Student: The target is 8-oxo-dGTP diphosphatase, with this sequence: MSDSSSSPRPRRPLARPGFDPATQPWVLANDSLPAVPTRLLTPESLRGTLSQPSTWTLELSRDTDLRYPGREGAPVPAAVLIPLVTRDNGVSIMLTQRAAHLHDHAGQISFPGGRIELSDSTPEAAALREAQEETGLPSSYVEVLGSMPPYLTATGFSIIPVVSLVRPGFDLAPDAFEVAEVFEVPLSFLMDPANHRLYEARLEDGRVRQYYGMPYGKHFIWGATAGMLRNLYHLLRHGFEPR

The starting minibinder is: KKKKKKIKKYKKELEEYLDEYEKMEEDGDFDEDDLEDLKDKIVDAVYDVIEENDDGELEDFIYDLMNDAEQFGISDKDQAELLLEVVEDIVESE

Backbone model:
């Protein structure tokens, strides 16, 4: 006999969406900015740059109109791993598409990562732990190169990006509850500002939201993930200044 | 006042669920649908707060907070805790 008492209530969305980020107006964010030359994107050059980073200009989040006055708690600390995978045809960045549990939208494109817990000895340890939990990437394949300054969001997150090289030959075991897909994008593509779009969304209440978007095939990399990639670009390009 | 009682009720349910969740993580016999159902109940409570205050800014903030949490790999458990913290702060501020 069927179980007549087991009908769940319909899922409600977490909140009303404010806008569709992929369909908003945009301009190229490449004025006077060159692509990082591929010779600076080799593992040896990446190690050199991250071990002795030059002075460079951090771009803060442009999406500042999200603040809610009643929420004044301390920032939620998080760390993400920026995994630079060494491949025969060049370095790539490993990214995830998150599983969408609270709404019917496709999940965000993001780096592996999560909250920094009290048991984590460092933000780097948190990033490595979360990457292994979410994707199965063993920390024995990962060489941490350095961390970038925290990326602060208007919603109250403080995200430490941990830049790392990843030796090939690993086997992944993505956690399907957290991650829908793991994929790679060429580092050279993301380090070319011809692929950086600056979007502007005008909300119904008059607020204006600005964010980077970097479309790659079927994937739309945007928001804080794109913001951290834009800062990685500035970090790597400052190791390459014309004389 | 009604908002405070409702929030306290869901806070108690969350605390009981998180205790059980930690045990199930150790045993590996966890039904992930139960965590999702708890998050749905918390979302319903948040919508009640939004509706009673007619607060579209709160709705937008909660949506973007949860999108950021997802993007940064904040677990469903921590997302549920964060939602309750935010709503509790707002209810207790005035």
């Amino acid at each position: 006999m069927s179980d007549s008492s087991s009908s769940p209530r319909p899922r409600r969305p977490l909140a009303r969406p404010g806008f569709d980020p992929a369909t908003q107006p945009w301009v190229l964010a490449n004025d006077s900015l060159p692509a990082v030359p591929t010779r600076l994107l080799t593992p040896e050059s990446l190690r050199g740059t991250l071990s002795q980073p030059s002075t460079w200009t951090l771009e803060l989040s442009r999406d500042t109109d999200l603040r809610y006055p009643g929420r004044e708690g301390a920032p939620v600390p998080a760390a993400v791993l920026i995994p630079l995978v060494t491949r025969d045809n060049g370095v790539s960045i490993m990214l995830t598409q998150r599983a969408a549990h609270l709404h019917d939208h496709a999940g965000q494109i993001s780096f592996p990562g999560g909250r920094i817990e009290l048991s984590d000895s460092t933000p780097e340890a948190a990033a490595l732990r979360e990457a292994q939990e979410e994707t199965g990437l063993p920390s024995s394949y990962v060489e941490v190169l350095g961390s970038m300054p925290p990326y602060l969001t208007a919603t109250g997150f403080s995200i430490i990006p941990v830049v790392s090289l990843v030796r090939p030959g690993f086997d992944l075991a993505p956690d399907a509850f957290e991650v829908a897909e793991v994929f790679e994008v060429p580092l050279s593509f993301l380090m070319d500002p011809a692929n950086h779009r600056l979007y502007e969304a005008r909300l119904e209440d008059g607020r204006v939201r600005q964010y980077y978007g970097m479309p790659y095939g079927k994937h739309f990399i945007w928001g804080a993930t794109a913001g951290m990639l834009r800062n990685l670009y500035h970090l790597l390009r400052h190791g390459f200044e014309p004389r | 006042k009604k908002k405070k009682k409702k929030i306290k009720k869901y806070k108690k349910e969350l605390e009981e669920y998180l205790d059980e969740y930690e045990k199930m993580e150790e045993d590996g016999d966890f039904d992930e649908d139960d965590l999702e159902d708890l998050k749905d109940k918390i979302v319903d409570a948040v919508y009640d707060v939004i509706e009673e205050n007619d607060d579209g800014e709160l709705e937008d903030f909660i949506y973007d907070l949860m999108n950021d949490a997802e993007q940064f790999g904040i677990s469903d458990k921590d997302q549920a805790e964060l939602l309750l913290e935010v709503v509790e702060d707002i209810v207790e501020s005035e």

Tutor: Every structure and every effect on binding here comes from a prediction, not a laboratory test.

Student: In the first round, is the Y63F variant predicted to bind more strongly than the starting design?

Tutor: No, about equally. Tyr63, in the binder's third helix, lies against the target's loop residues Ala15, Arg16 and Pro17. Phenylalanine only grazes target Leu14 and Arg16, so that snug fit seems dispensable. Tyr63 stays.

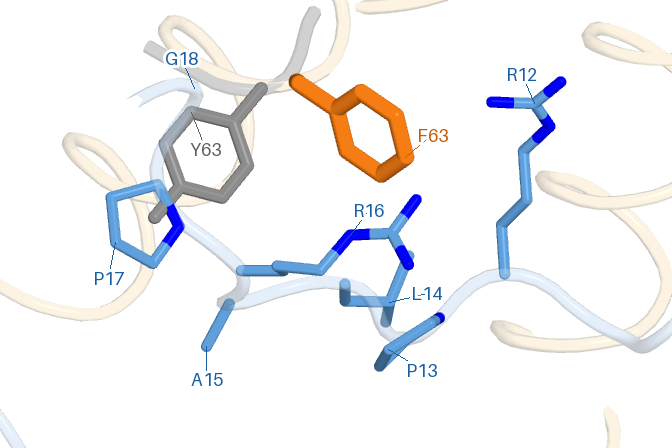
Y63F beside target residues Arg12 to Gly18, with the old side chain gray, the new one orange and the target blue. Each close-up shows one of several predicted models, with close polar atoms joined by dashes; only those that persist from model to model count as bonds in the text.

Student: Does L82A leave the predicted affinity intact?

Tutor: No, it drops. Leu82, in the binder's fourth helix, rests against target Phe157, whereas alanine merely brushes target Arg71. Binder Asp55 also loses its hydrogen bond to target Tyr68. Despite some new packing elsewhere, shortening this hydrophobic side chain appears costly.

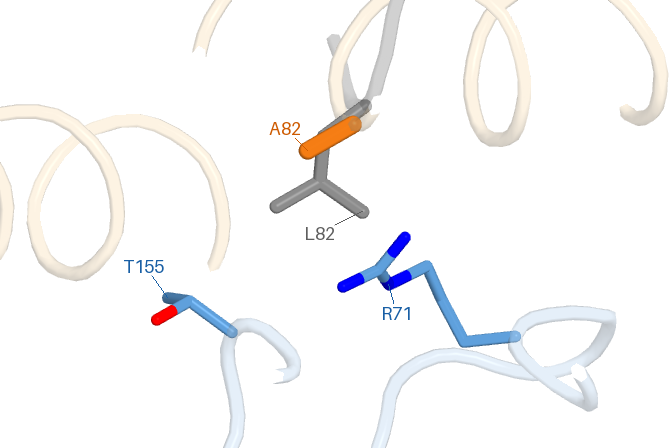
L82A near target Arg71 and Thr155, with the old binder overlaid on the new pose.

Student: Does E70Y impair binding in the model?

Tutor: No, binding is left intact. Glu70, in the binder's third helix, skims target Arg98, Ala99 and His103. Tyrosine settles against target Arg98 and Gln108 and hydrogen-bonds to the Ala99 backbone, but these contacts bring no clear gain, so Glu70 remains.

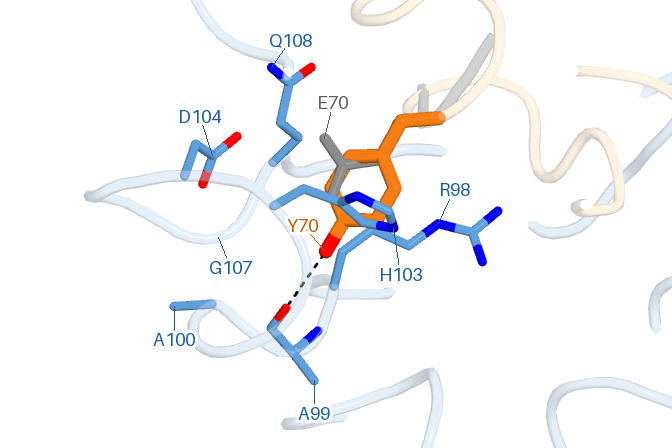
E70Y among target Arg98, Ala99, His103 and Gln108.

Student: Is Y47L expected to give a stronger binder?

Tutor: No, an equivalent one. Tyr47, in the binder's second helix, leans on target Arg12 and hydrogen-bonds to the Pro13 backbone. Leucine keeps only the packing, which suggests the bond adds little. The starting design is still the best design so far.

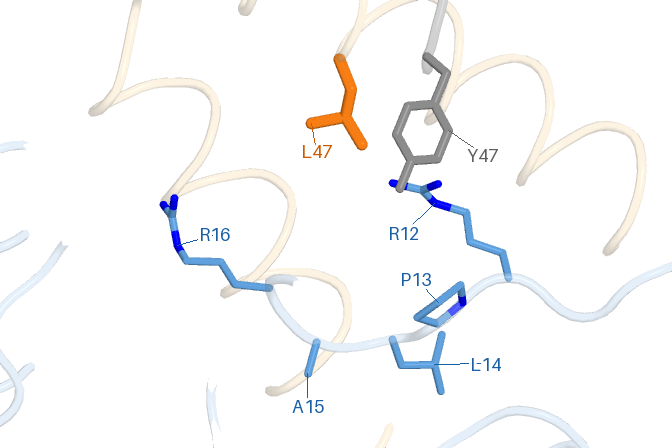
Y47L alongside target Arg12, Pro13 and Leu14.

Student: Does the computed affinity survive A69I?

Tutor: No, it falls. At this third-helix position, both alanine and isoleucine make only glancing contact with target Phe157. Meanwhile binder Asp68 loses its packing with target Thr155, and binder Ile74 with target Arg115. The branched side chain may push its neighbors out of place.

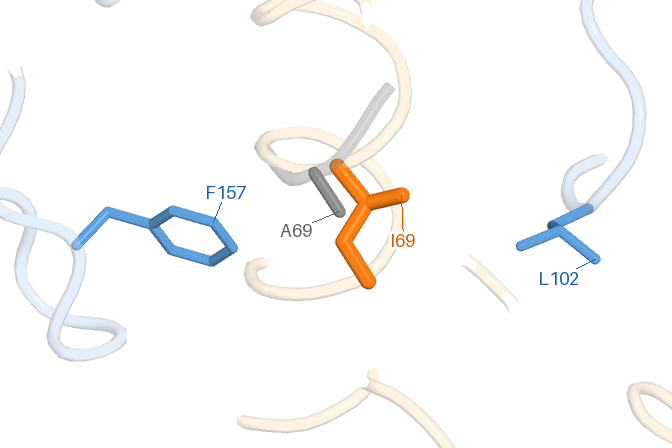
A69I near target Leu102 and Phe157.

Student: Does D60E harm predicted binding?

Tutor: No, it improves it. Asp60, in the binder's third helix, forms a salt bridge with target Arg207 but sits near the like charge of target Asp205. Glutamate instead pairs with target Arg16 and touches Leu203, so its extra reach probably finds a better electrostatic setting. Binder Val46 also gains contact with target Leu14, and binder Asn67 with target Trp222. This becomes the best design so far.

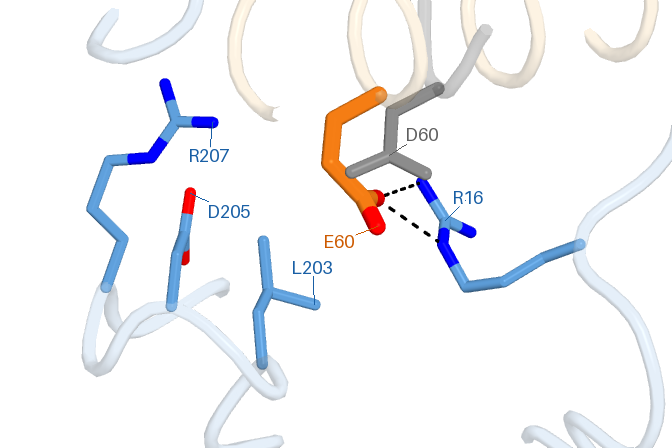
D60E amid target Arg16, Leu203, Asp205 and Arg207.

Student: Is I62L predicted to bind more tightly than that design?

Tutor: No, more weakly. Ile62, in the binder's third helix, just reaches target Leu14, while leucine has no lasting target contact. Binder Val46, Tyr47 and Tyr63 all lose Leu14 too. Isoleucine's shape may support the hydrophobic patch that receives it.

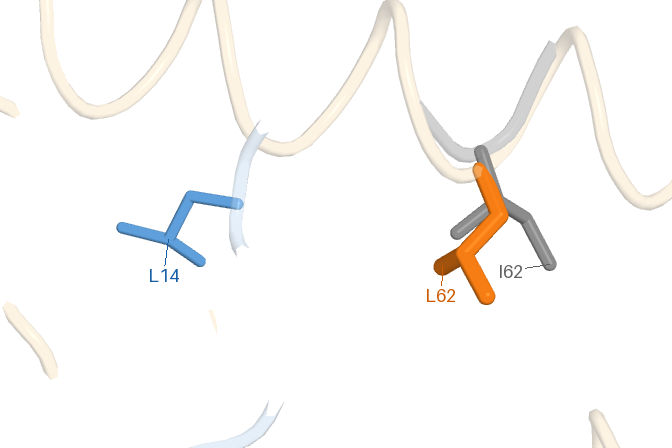
I62L near target Leu14.

Student: Does E70N preserve the modelled affinity?

Tutor: No, it declines. Binder Glu70 now lies against target Arg98, and asparagine swaps that packing for a backbone hydrogen bond. Farther off, binder Val43 and Val46 lose target Leu14. Since tyrosine is tolerated here, reach may matter more than charge.

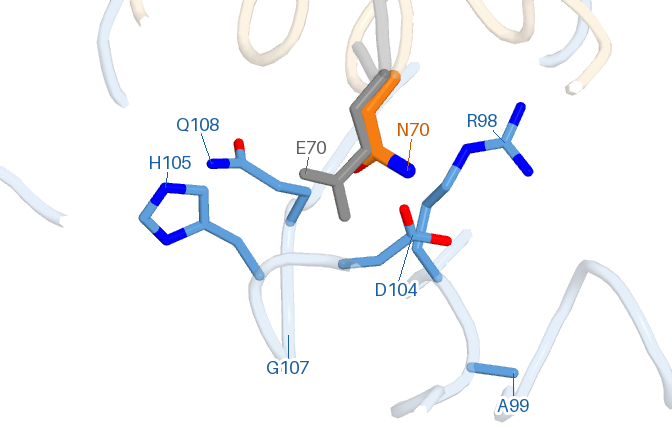
E70N near target Arg98, Ala99 and Gln108.

Student: Is L82N expected to impair binding?

Tutor: Yes, severely. Binder Leu82 covers target Phe157, but with asparagine the model finds no reliable placement for the binder, so there are no new contacts to interpret. A small polar amide is presumably a poor partner for that aromatic surface.

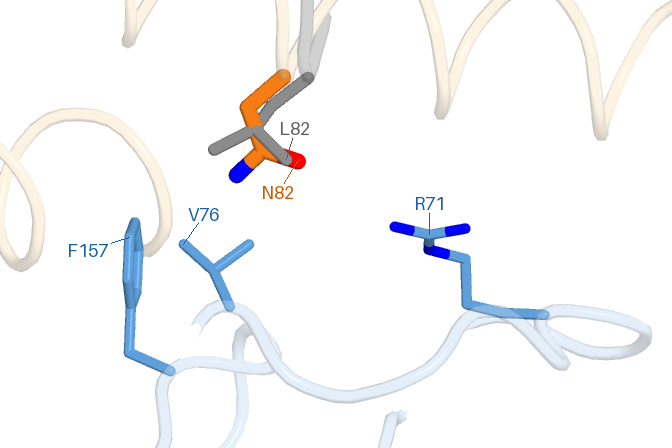
L82N with target Arg71, Val76 and Phe157.

Student: Does V46M make a stronger binder in the prediction?

Tutor: No, a weaker one. Val46, in the binder's second helix, touches target Leu14, while methionine holds no consistent contact. Binder Glu36 loses its salt bridge to target Arg11, and binder Phe72 its backbone hydrogen bond to target Gly114. The longer chain may shift how the whole binder sits.

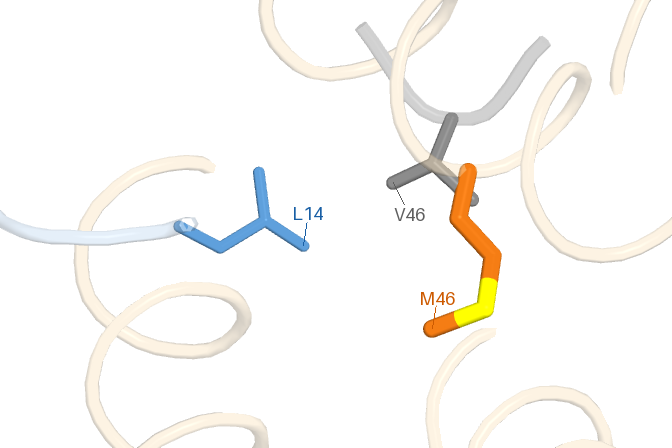
V46M beside target Leu14.

Student: Does F72H leave the computed affinity intact?

Tutor: No, it drops sharply. Phe72, at the end of the binder's third helix, nestles among target Thr153, Phe157, Ile159, Ala224 and Met228, with its backbone bonded to that of Gly114. Histidine yields no trustworthy bound arrangement. This largely hydrophobic pocket probably disfavors a polar ring.

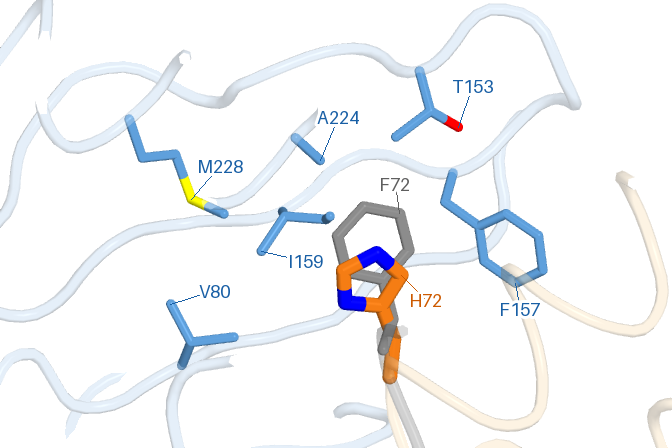
F72H among target Val80, Thr153, Phe157, Ile159, Ala224 and Met228.

Student: Does Q71E weaken predicted binding?

Tutor: No, it is about unchanged. Gln71, in the binder's third helix, hydrogen-bonds to the target's Gln108 and Thr225 side chains and to the backbone of Ala224 and Thr225, where a target helix begins. Glutamate keeps the bonds at that helix, although it and binder Asn67 lose theirs to Gln108. Gln71 is retained.

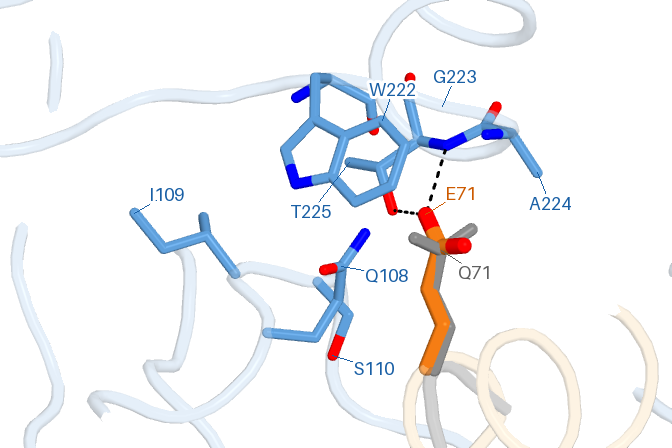
Q71E near target Gln108, Ser110, Ala224 and Thr225.

Student: Is Q71M modelled as stronger than the best design so far?

Tutor: No, weaker. Methionine still lies against target Gln108 and Ala224 and keeps the backbone bond to Ser110, but glutamine's side-chain hydrogen bonds vanish. Binder Asp78 also approaches the like charge of target Glu117. Taken with glutamate's result, this points to the bonds at Ala224 and Thr225 as the valuable ones.

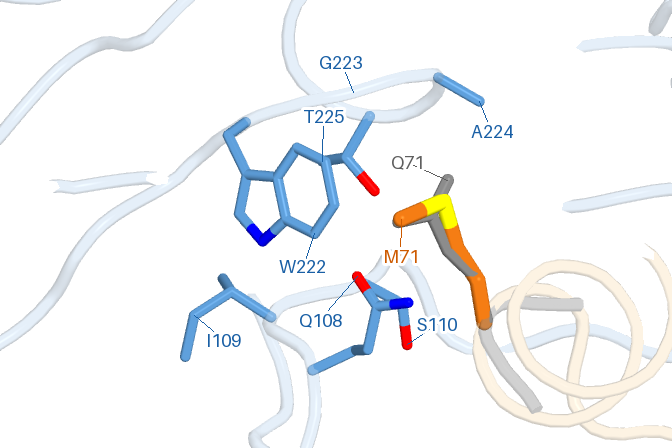
Q71M near target Gln108, Ser110, Ala224 and Thr225.

Student: Does F72I leave the expected affinity where it is?

Tutor: No, it actually increases. Isoleucine keeps phenylalanine's backbone bond to target Gly114 and its contacts with Phe157 and Ile159, while giving up Thr153, Ala224 and Met228. Both it and binder Ile74 now press against Gly114. Given the histidine result, the pocket seems to need hydrophobicity rather than a ring, and a compact side chain may seat more closely. F72I joins D60E in the best design so far.

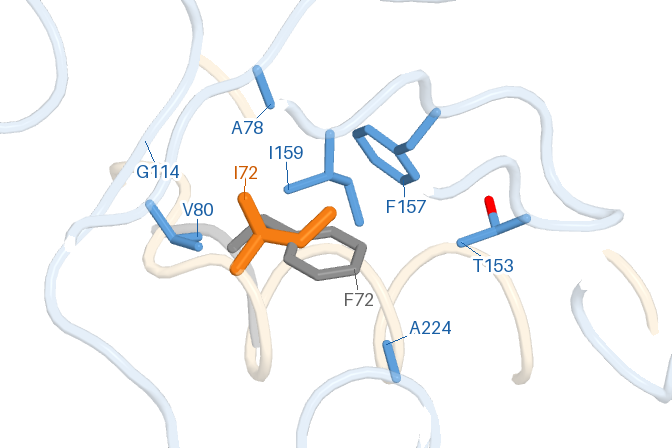
F72I among target Gly114, Thr153, Phe157, Ile159 and Ala224.

Student: Does L82H impair binding in the prediction?

Tutor: Yes. Histidine keeps binder Leu82's contacts with target Val76 and Phe157, adding Gly156 and a hydrogen bond to the Thr155 backbone. However, binder Val43, Tyr63 and Leu83 lose target Leu14. The local contacts do not explain the decline, though the alanine and asparagine results also suggest a preference for leucine's hydrophobic bulk.

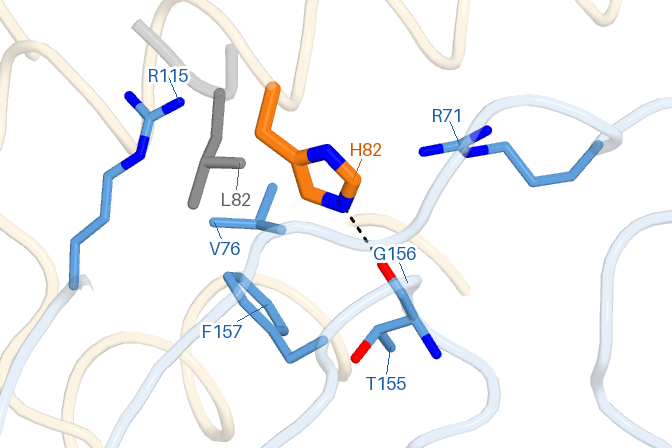
L82H beside target Val76, Thr155, Gly156 and Phe157.

Student: Is the N67D variant predicted to be a stronger binder?

Tutor: Yes, stronger. Asn67, in the binder's third helix, hydrogen-bonds to target Gln108 and rests against Trp222. Aspartate keeps both and adds a salt bridge to target Arg209, probably benefiting from the new charge without a change in shape. Binder Asp64 also gains a salt bridge to target Arg207, and binder Asp68 a hydrogen bond to target Thr153. This replacement is kept.

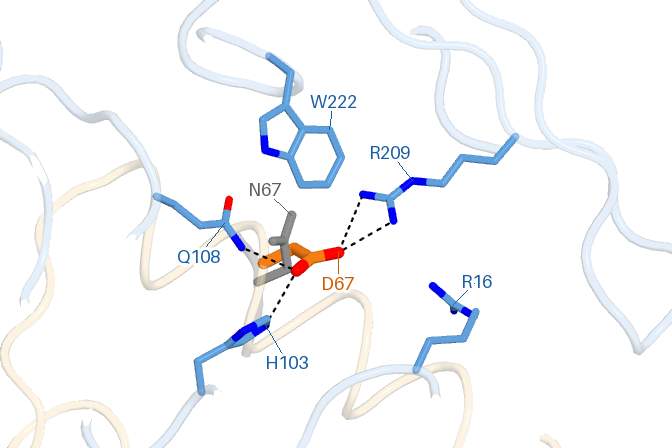
N67D near target Arg16, Gln108, Arg209 and Trp222.

Student: Which design comes out best overall?

Tutor: The one carrying D60E, F72I and N67D, which is predicted to bind far better than the start, with a confidently modelled interface. Its sequence is: KKKKKKIKKYKKELEEYLDEYEKMEEDGDFDEDDLEDLKDKIVDAVYDVIEENDDGELEEFIYDLMDDAEQIGISDKDQAELLLEVVEDIVESE

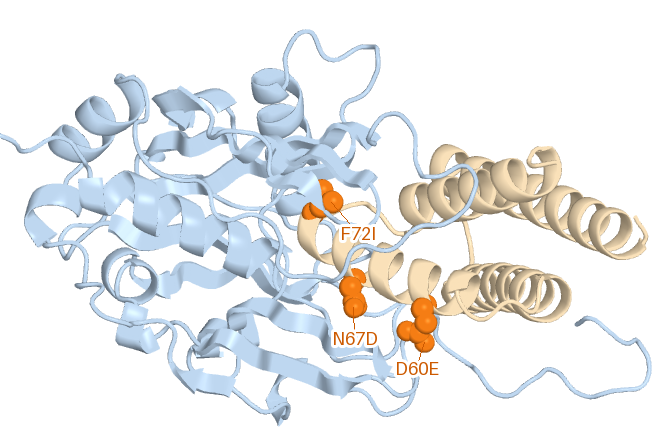
The final complex, with the target pale blue, the binder pale orange and the side chains that differ from the start as orange spheres.

Student: So what does this target want from a binder?

Tutor: The predictions favor hydrophobic side chains around target Phe157, namely binder Ile72 and Leu82, with a small Ala69 nearby. Around target Leu14, they favor keeping binder Val46 and Ile62. They also favor acids facing target Arg16, Arg207 and Arg209, as binder Glu60 and Asp67 do, and a hydrogen-bonding glutamine or glutamate at binder position 71 for target Ala224 and Thr225.

Binder positions 47, 63 and 70 allow some latitude, although asparagine at 70 fares worse. Above all, the predictions argue against polar replacements at 72 and 82. They also disfavor shrinking 82, enlarging 46 or 69, and removing the polar group at 71.